Researcher: The target is a Cyanovirin-N domain-containing protein from Cordycipitaceae.

Target sequence: MYAPVVAAVTLLATGAVAQGLTYDTFDDRCKYLNVLGSGKKGQTAITAACLDDAGKRWQTTLNLNLCIGNDAGKLAWQDNGNFDQTCRPCTIGQLDNGPARNLGLKCNCLPAPNAVPKYTDLAVSPNNSDALGVKLVDGRFVCGSHQGDKVERN

Starting minibinder: DRLLRYAAEAVRYYREGDREGFLDAFADLSDEVDRLSDSRSERRERFAEALAVFAERLSGEDARLLADYFERLQ

The predicted pose of the binder on its target:
């Protein structure tokens, strides 16, 4: 039983297992933040090991297509924005705005169907005040009306 | 060598104007760099091998543009 479920979850995650760097965020309430599925349309997600309100740590994964779009080559919060139709690859990293800056989703995006791709980024963790911005709620990443999963860690 | 193959694919799509094909090939290249690397400096070394393909086959301006994309994704 574990093997089929783990294999299914692992298969969904294997497209992004090749990432090198992870980050801690939300005052270490989330550890090992990384991006998954970056090279595959519809699959770009963030994942991390996050504390719930009771102090138990869960794996949460949130598909960012639910809350991010591509606005003429700029990443923007947008309900069901499906940004990775025209934005790939993407990474998670510190934004180049000085110390103590938010972590950002960094992508190459098409400004228009035939335009040369350009770099864009969007601050996603922590300190996000946008209504569609990623929040941590009881061990889950949440954006707008969408919530990530909450999976037991072994 | 998958790294060099993905770099060559990215160049081909770029020259053909196939922007979605370029995004896919560049994403595959980025993933292969990540798979081969345990640190930022190793990622830079692996990507430098791919940039040699860009420099050989594209104008200097285009090769620098693609190098800048990688740099900013870091």
């Amino acid at each position: 039983m574990y093997a089929p479920v783990v294999a299914a979850v692992t298969l969904l995650a294997t497209g992004a297992v090749a990432q090198g760097l992870t980050y801690d965020t939300f005052d270490d309430r989330c550890k090992y933040l990384n991006v998954l599925g970056s090279g595959k349309k519809g699959q770009t997600a963030i994942t991390a090991a996050c504390l719930d309100d009771a102090g138990k740590r869960w794996q949460t994964t949130l598909n960012l297509n639910l809350c991010i779009g591509n606005d003429a080559g700029k990443l923007a919060w947008q309900d069901n924005g499906n940004f990775d139709q025209t934005c790939r690859p993407c990474t998670i990293g510190q934004l180049d705005n000085g110390p103590a800056r938010n972590l950002g989703l960094k992508c190459n995006c098409l400004p228009a169907p035939n335009a040369v791709p350009k770099y864009t980024d969007l601050a996603v963790s922590p300190n996000n005040s946008d209504a569609l911005g990623v929040k941590l709620v009881d061990g889950r990443f949440v954006c707008g009306s969408h919530q990530g999963d909450k999976v037991e860690r072994n | 060598d998958r790294l060099l193959r993905y770099a060559a694919e990215a160049v081909r799509y770029y020259r053909e104007g196939d922007r979605e094909g370029f995004l896919d090939a560049f994403a595959d290249l980025s993933d292969e760099v990540d798979r081969l690397s345990d640190s930022r400096s190793e990622r830079r070394e692996r990507f430098a091998e791919a940039l040699a393909v860009f420099a050989e086959r594209l104008s200097g301006e285009d090769a620098r543009l693609l190098a800048d994309y990688f740099e900013r994704l870091q």

Modeller: All structures and binding effects here are computational predictions, not experimental measurements.

Researcher: The first trial combines R72→Y and L73→Q in the binder's helix 4. R72 rests against target Y119 and L73 against target K106, C107 and Y119, with backbone hydrogen bonds to target Y119 and T91, respectively. What happens?

Modeller: The pair is predicted to impair binding severely. No reliable pose emerges. Glutamine may be too polar for the leucine's site, but the two swaps can't be judged separately.

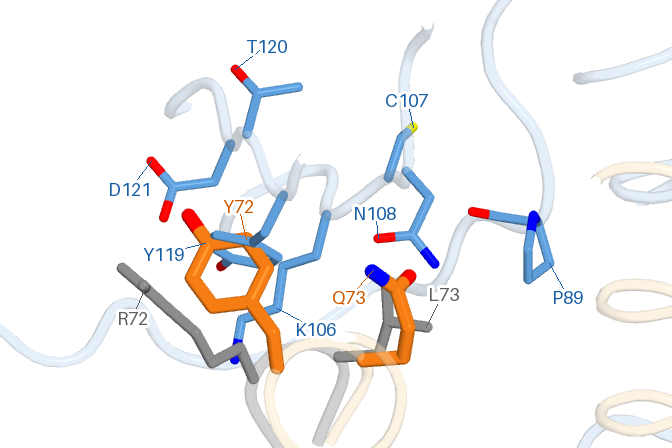
Binder R72→Y and L73→Q are overlaid on the earlier pose near target K106, C107 and Y119, with old side chains gray, new ones orange and target residues blue. Throughout, dashed lines are the polar contacts of just the one model drawn; only those that persist from model to model count as bonds in the text.

Researcher: In helix 2, binder R19 lies along the target loop residues L110, N114, A115 and V116. How does R19→T fare?

Modeller: It ranks far worse than the starting design, and the binder's placement becomes uncertain. A short, branched threonine probably can't cover the stretch of loop that arginine does.

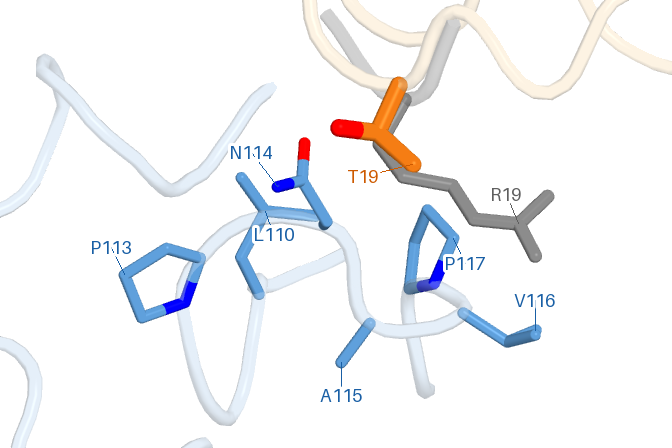
Binder R19→T is shown beside target L110, N114, A115 and V116.

Researcher: Binder L23, also in helix 2, sits among target T86, R88, L110 and P117. What about L23→I?

Modeller: That is predicted to be neutral, so leucine stays. Isoleucine meets the same residues, suggesting that the site accepts another shape of equal size and hydrophobicity.

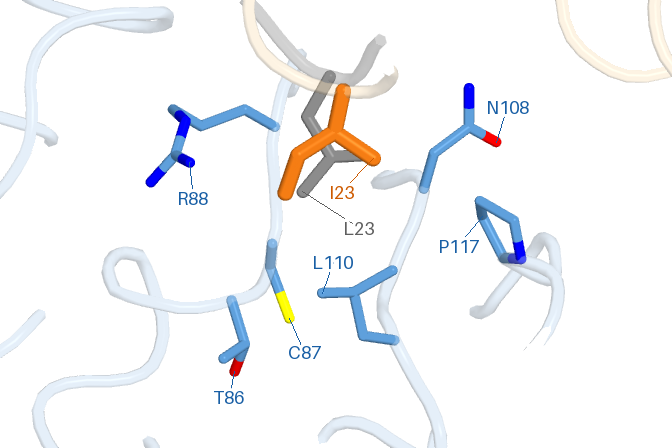
Binder L23→I appears among target T86, R88, L110 and P117.

Researcher: What does R19→K do at the binder position facing the target loop from L110 to V116?

Modeller: By the model, it makes the design much less likely to bind, with no dependable pose. Lysine keeps the positive charge, so arginine's longer reach or flat guanidinium group may be what counts.

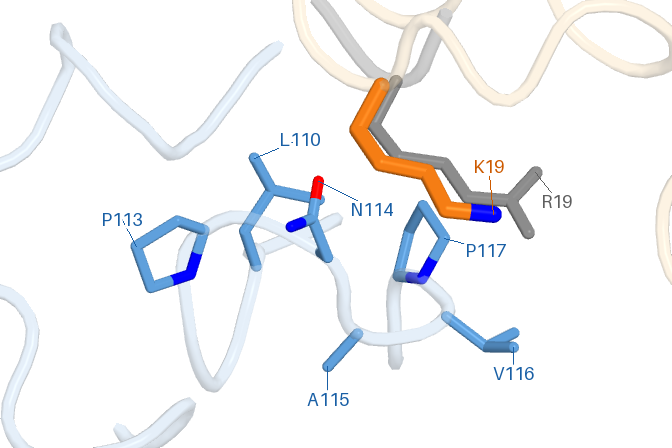
Binder R19→K is drawn with target L110, N114, A115 and V116.

Researcher: Next come D24→N and F26→H in the binder's helix 2. D24 forms a salt bridge with target R88, and F26 leans on target P89.

Modeller: Together they are expected to hurt badly, and the complex has no trustworthy arrangement. Asparagine removes a charge and histidine makes the ring more polar. Either could be responsible.

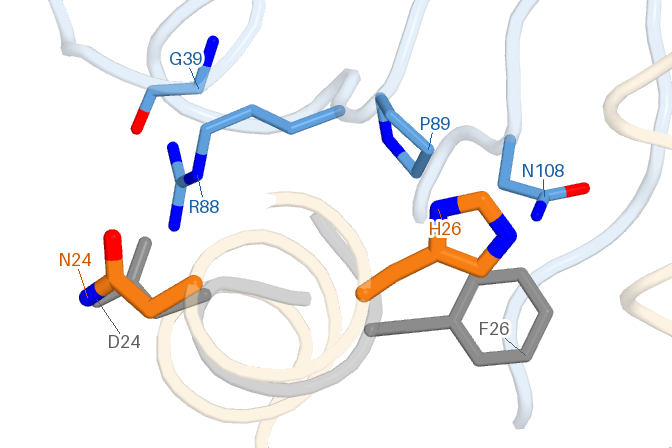
Binder D24→N and F26→H are superimposed on the earlier pose near target R88 and P89.

Researcher: And R72→E alone, where the binder's arginine lies against target Y119?

Modeller: It ranks worse, without a pose firm enough to read contacts from. Arginine may suit the tyrosine ring better than a shorter, negatively charged glutamate does.

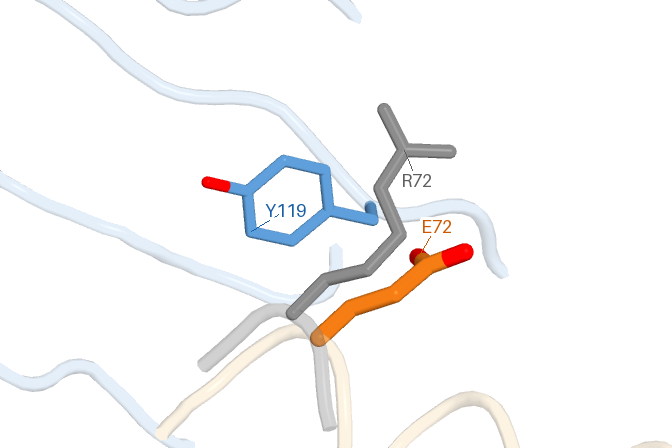
Binder R72→E is shown next to target Y119.

Researcher: Binder L65 in helix 4 only grazes target V116. What comes of L65→F?

Modeller: The swap is predicted to be deleterious, leaving the starting sequence as the best design so far. The binder can't be placed with confidence, and such a marginal contact doesn't explain the loss.

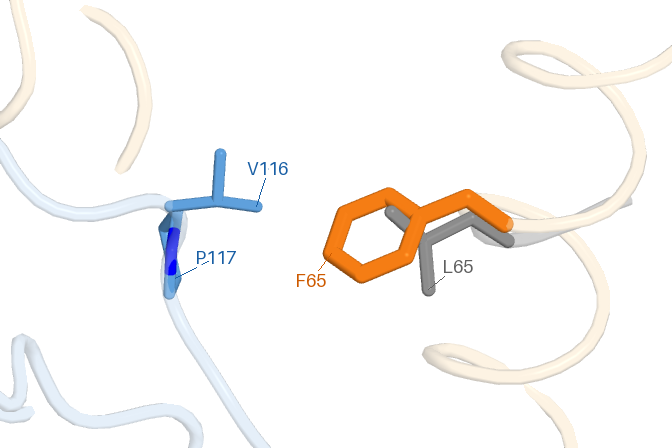
Binder L65→F is laid over the earlier pose beside target V116 and P117.

Researcher: How about L23→V, at the binder's contact with target T86, R88, L110 and P117?

Modeller: This is expected to hurt a great deal, and no clear pose results. Valine branches like the tolerated isoleucine but has one carbon fewer, so it may leave the site underfilled.

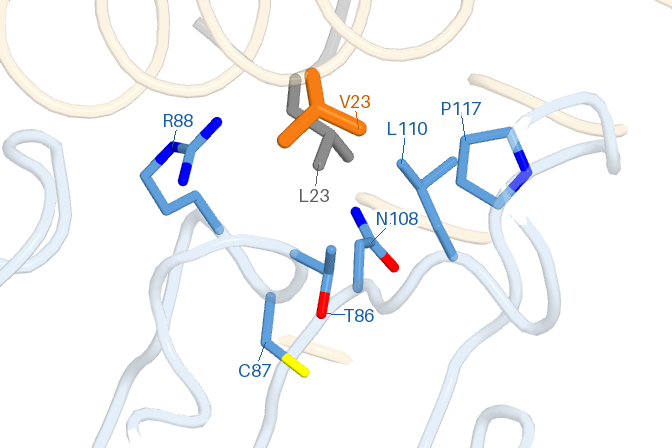
Binder L23→V is pictured with target T86, R88, L110 and P117.

Researcher: Binder Y69 in helix 4 touches target N108, P117 and K118, and hydrogen-bonds to the P117 backbone. What does Y69→M do?

Modeller: It is predicted to improve binding, giving a new best design so far. Methionine keeps target N108 and P117 but gives up K118 and the hydrogen bond. Its flexible, nonpolar chain may fit well enough to outweigh those losses.

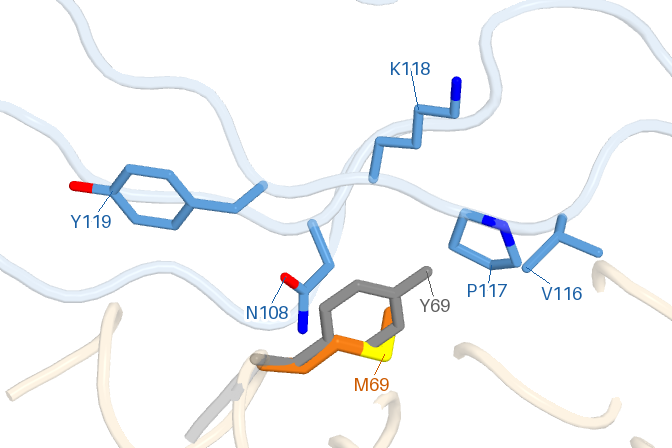
Binder Y69→M appears near target N108, P117 and K118.

Researcher: With M69 carried forward, the binder gets L23→T, replacing the leucine that meets target T86, R88, L110 and P117. The result?

Modeller: It ranks worse. The pose shifts, and threonine touches only target R88. Binder R19 also loses target L110, and binder E20 loses its salt bridge to target K41. A larger nonpolar side chain here seems to hold helix 2 in position.

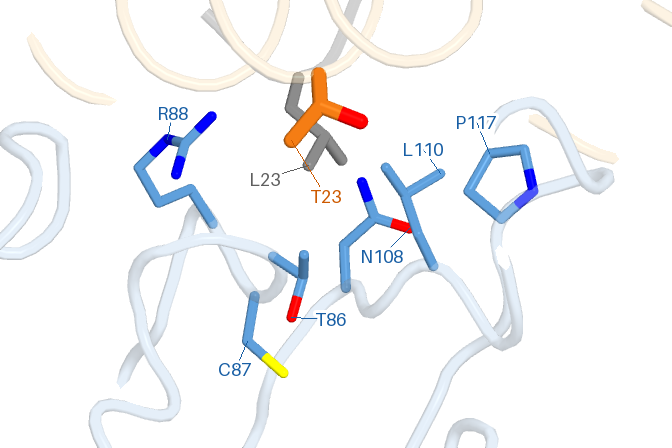
Binder L23→T is drawn alongside target T86, R88, L110 and P117.

Researcher: What about binder D34→Y with R57→Q? D34 in helix 2 just brushes target A18, while R57 in helix 3 has no consistent target contact.

Modeller: The pair is expected to help, and both swaps join the best design so far. Y34 lies against target Q19 and G20, while Q57 still has no regular partner on the target. The ring plausibly extends the interface, though neither swap is tested alone.

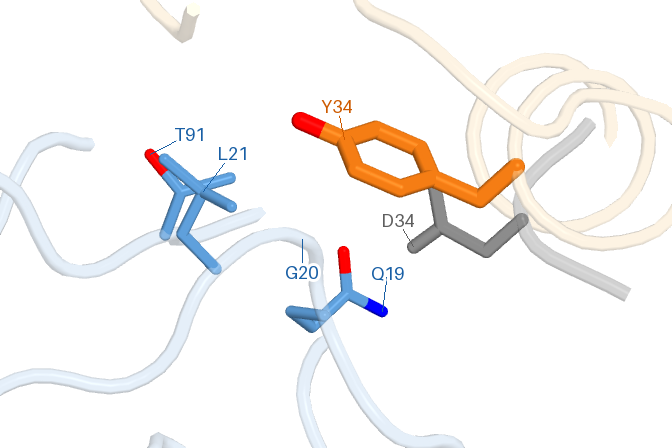
Binder D34→Y is shown with target Q19, G20, L21 and T91.

Researcher: Now R19→V comes with L23→V. Binder R19 covers target L110 and N114 through V116, and binder L23 contacts target T86, R88, L110 and P117.

Modeller: The model makes this variant far less likely to bind, and it finds no convincing pose. Shortening both side chains probably removes packing, in line with the earlier swaps at these positions.

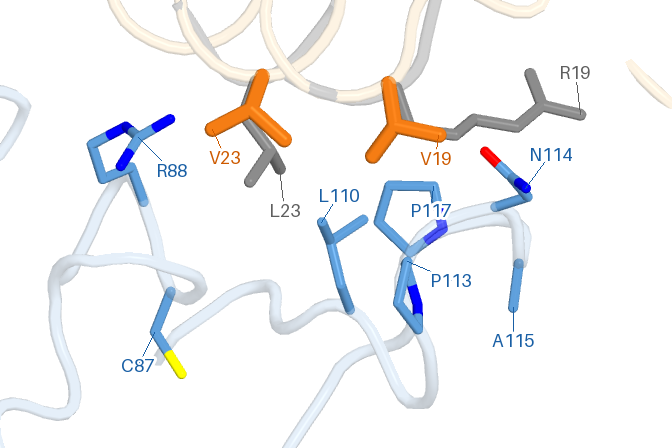
Binder R19→V and L23→V are mapped onto the earlier pose near target R88, L110, N114 and P117.

Researcher: Binder M69 nestles against target N108 and P117. How does M69→F compare?

Modeller: Phenylalanine is predicted to impair binding. It keeps both contacts and adds target K118, so touching more residues needn't mean a better fit. Like tyrosine, it may be too rigid or bulky here.

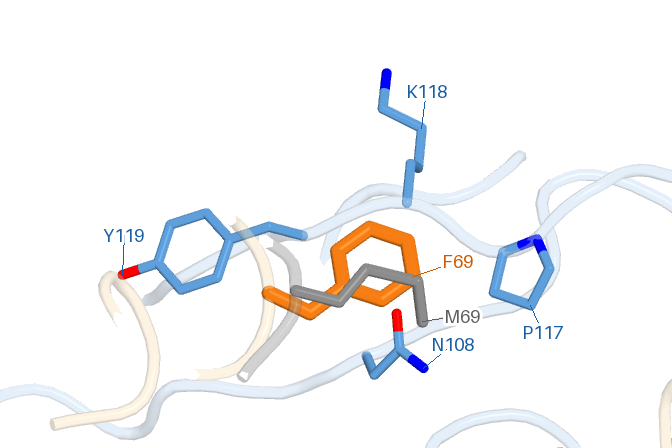
Binder M69→F appears beside target N108, P117, K118 and Y119.

Researcher: What happens when binder R19→T, facing the target loop from L110 to V116, is paired with binder R72→L, facing target Y119?

Modeller: The combination ranks far worse. T19 retains target L110 and N114 but loses A115 and V116. L72 still meets target Y119, and binder E20 gains packing against target K41. Reduced loop coverage is a plausible cause, given R19→T alone, but the leucine's share is unknown.

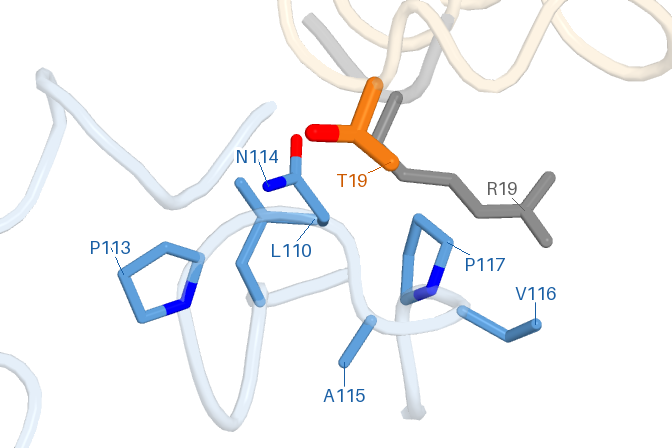
Binder R19→T is pictured near target L110, N114, A115 and V116.

Researcher: Binder A27 in helix 2 sits against target P89. What is the effect of A27→S?

Modeller: It is predicted to be beneficial and enters the best design so far. Serine keeps target P89 and also reaches G39, while binder R19 gains a hydrogen bond to the backbone of target N114. The small added hydroxyl may help the helix settle without crowding it.

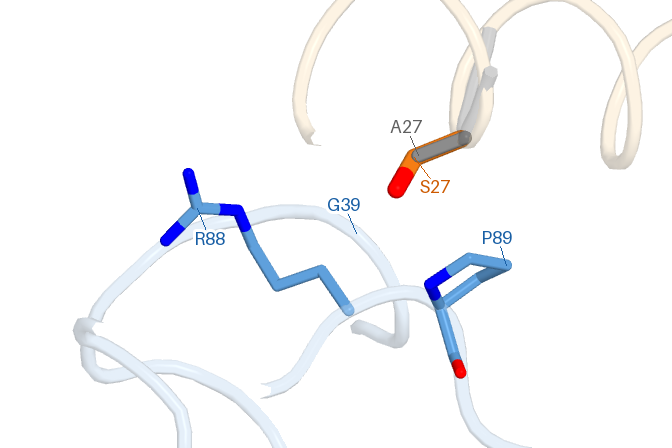
Binder A27→S is drawn with target G39, R88 and P89.

Researcher: Binder M69 now has a backbone hydrogen bond to target N108, besides resting on N108 and P117. What about M69→H?

Modeller: That is predicted to be strongly deleterious. Histidine hydrogen-bonds to target N108, but its packing moves to target K118 and Y119, and binder R19 loses target V116. A polar ring seems a poor substitute for nonpolar contact with target P117.

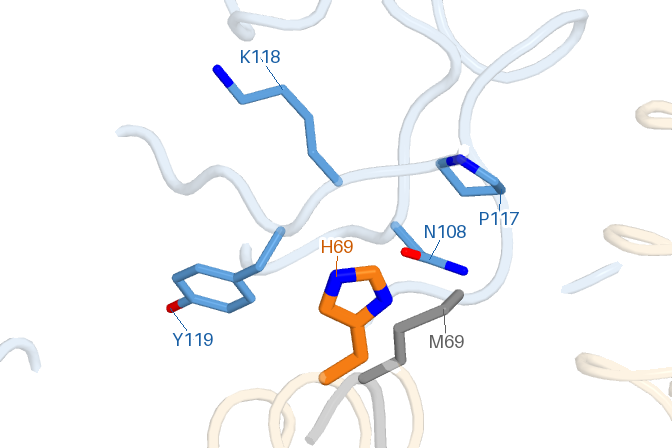
Binder M69→H is shown among target N108, P117, K118 and Y119.

Researcher: Which design is best overall?

Modeller: The one carrying A27→S, D34→Y, R57→Q and Y69→M. It ranks far better than the start, and its interface is predicted with confidence.

Its sequence: DRLLRYAAEAVRYYREGDREGFLDAFSDLSDEVYRLSDSRSERRERFAEALAVFAEQLSGEDARLLADMFERLQ

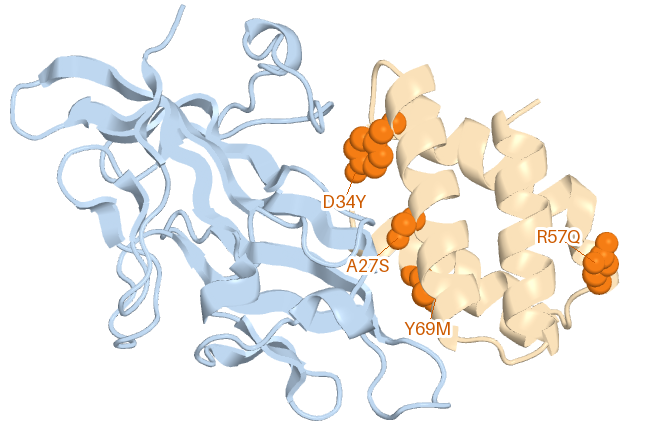
The whole final complex has the target in pale blue and the binder in pale orange, with side chains that differ from the start as orange spheres.

Researcher: So what does this target want from a binder?

Modeller: The predictions favor an interface carried by helices 2 and 4. In helix 2, they favor arginine at 19 along the target loop from L110 to V116, leucine or isoleucine at 23 against target L110 and P117, and a small serine at 27 near target G39 and P89. The best design also keeps acidic E20 and D24 opposite target K41 and R88, and aromatic F22 and F26 on target P117 and P89. Binder Y34 and Q57 are supported only as a pair.

In helix 4, they favor flexible, nonpolar methionine at 69 against target N108 and P117, with binder R72 and L73 retained around target Y119.

They argue against lysine or short side chains at binder position 19, valine or threonine at 23, phenylalanine at 65, rings at 69 and glutamate at 72. D24→N with F26→H, and R72→Y with L73→Q, are disfavored as pairs.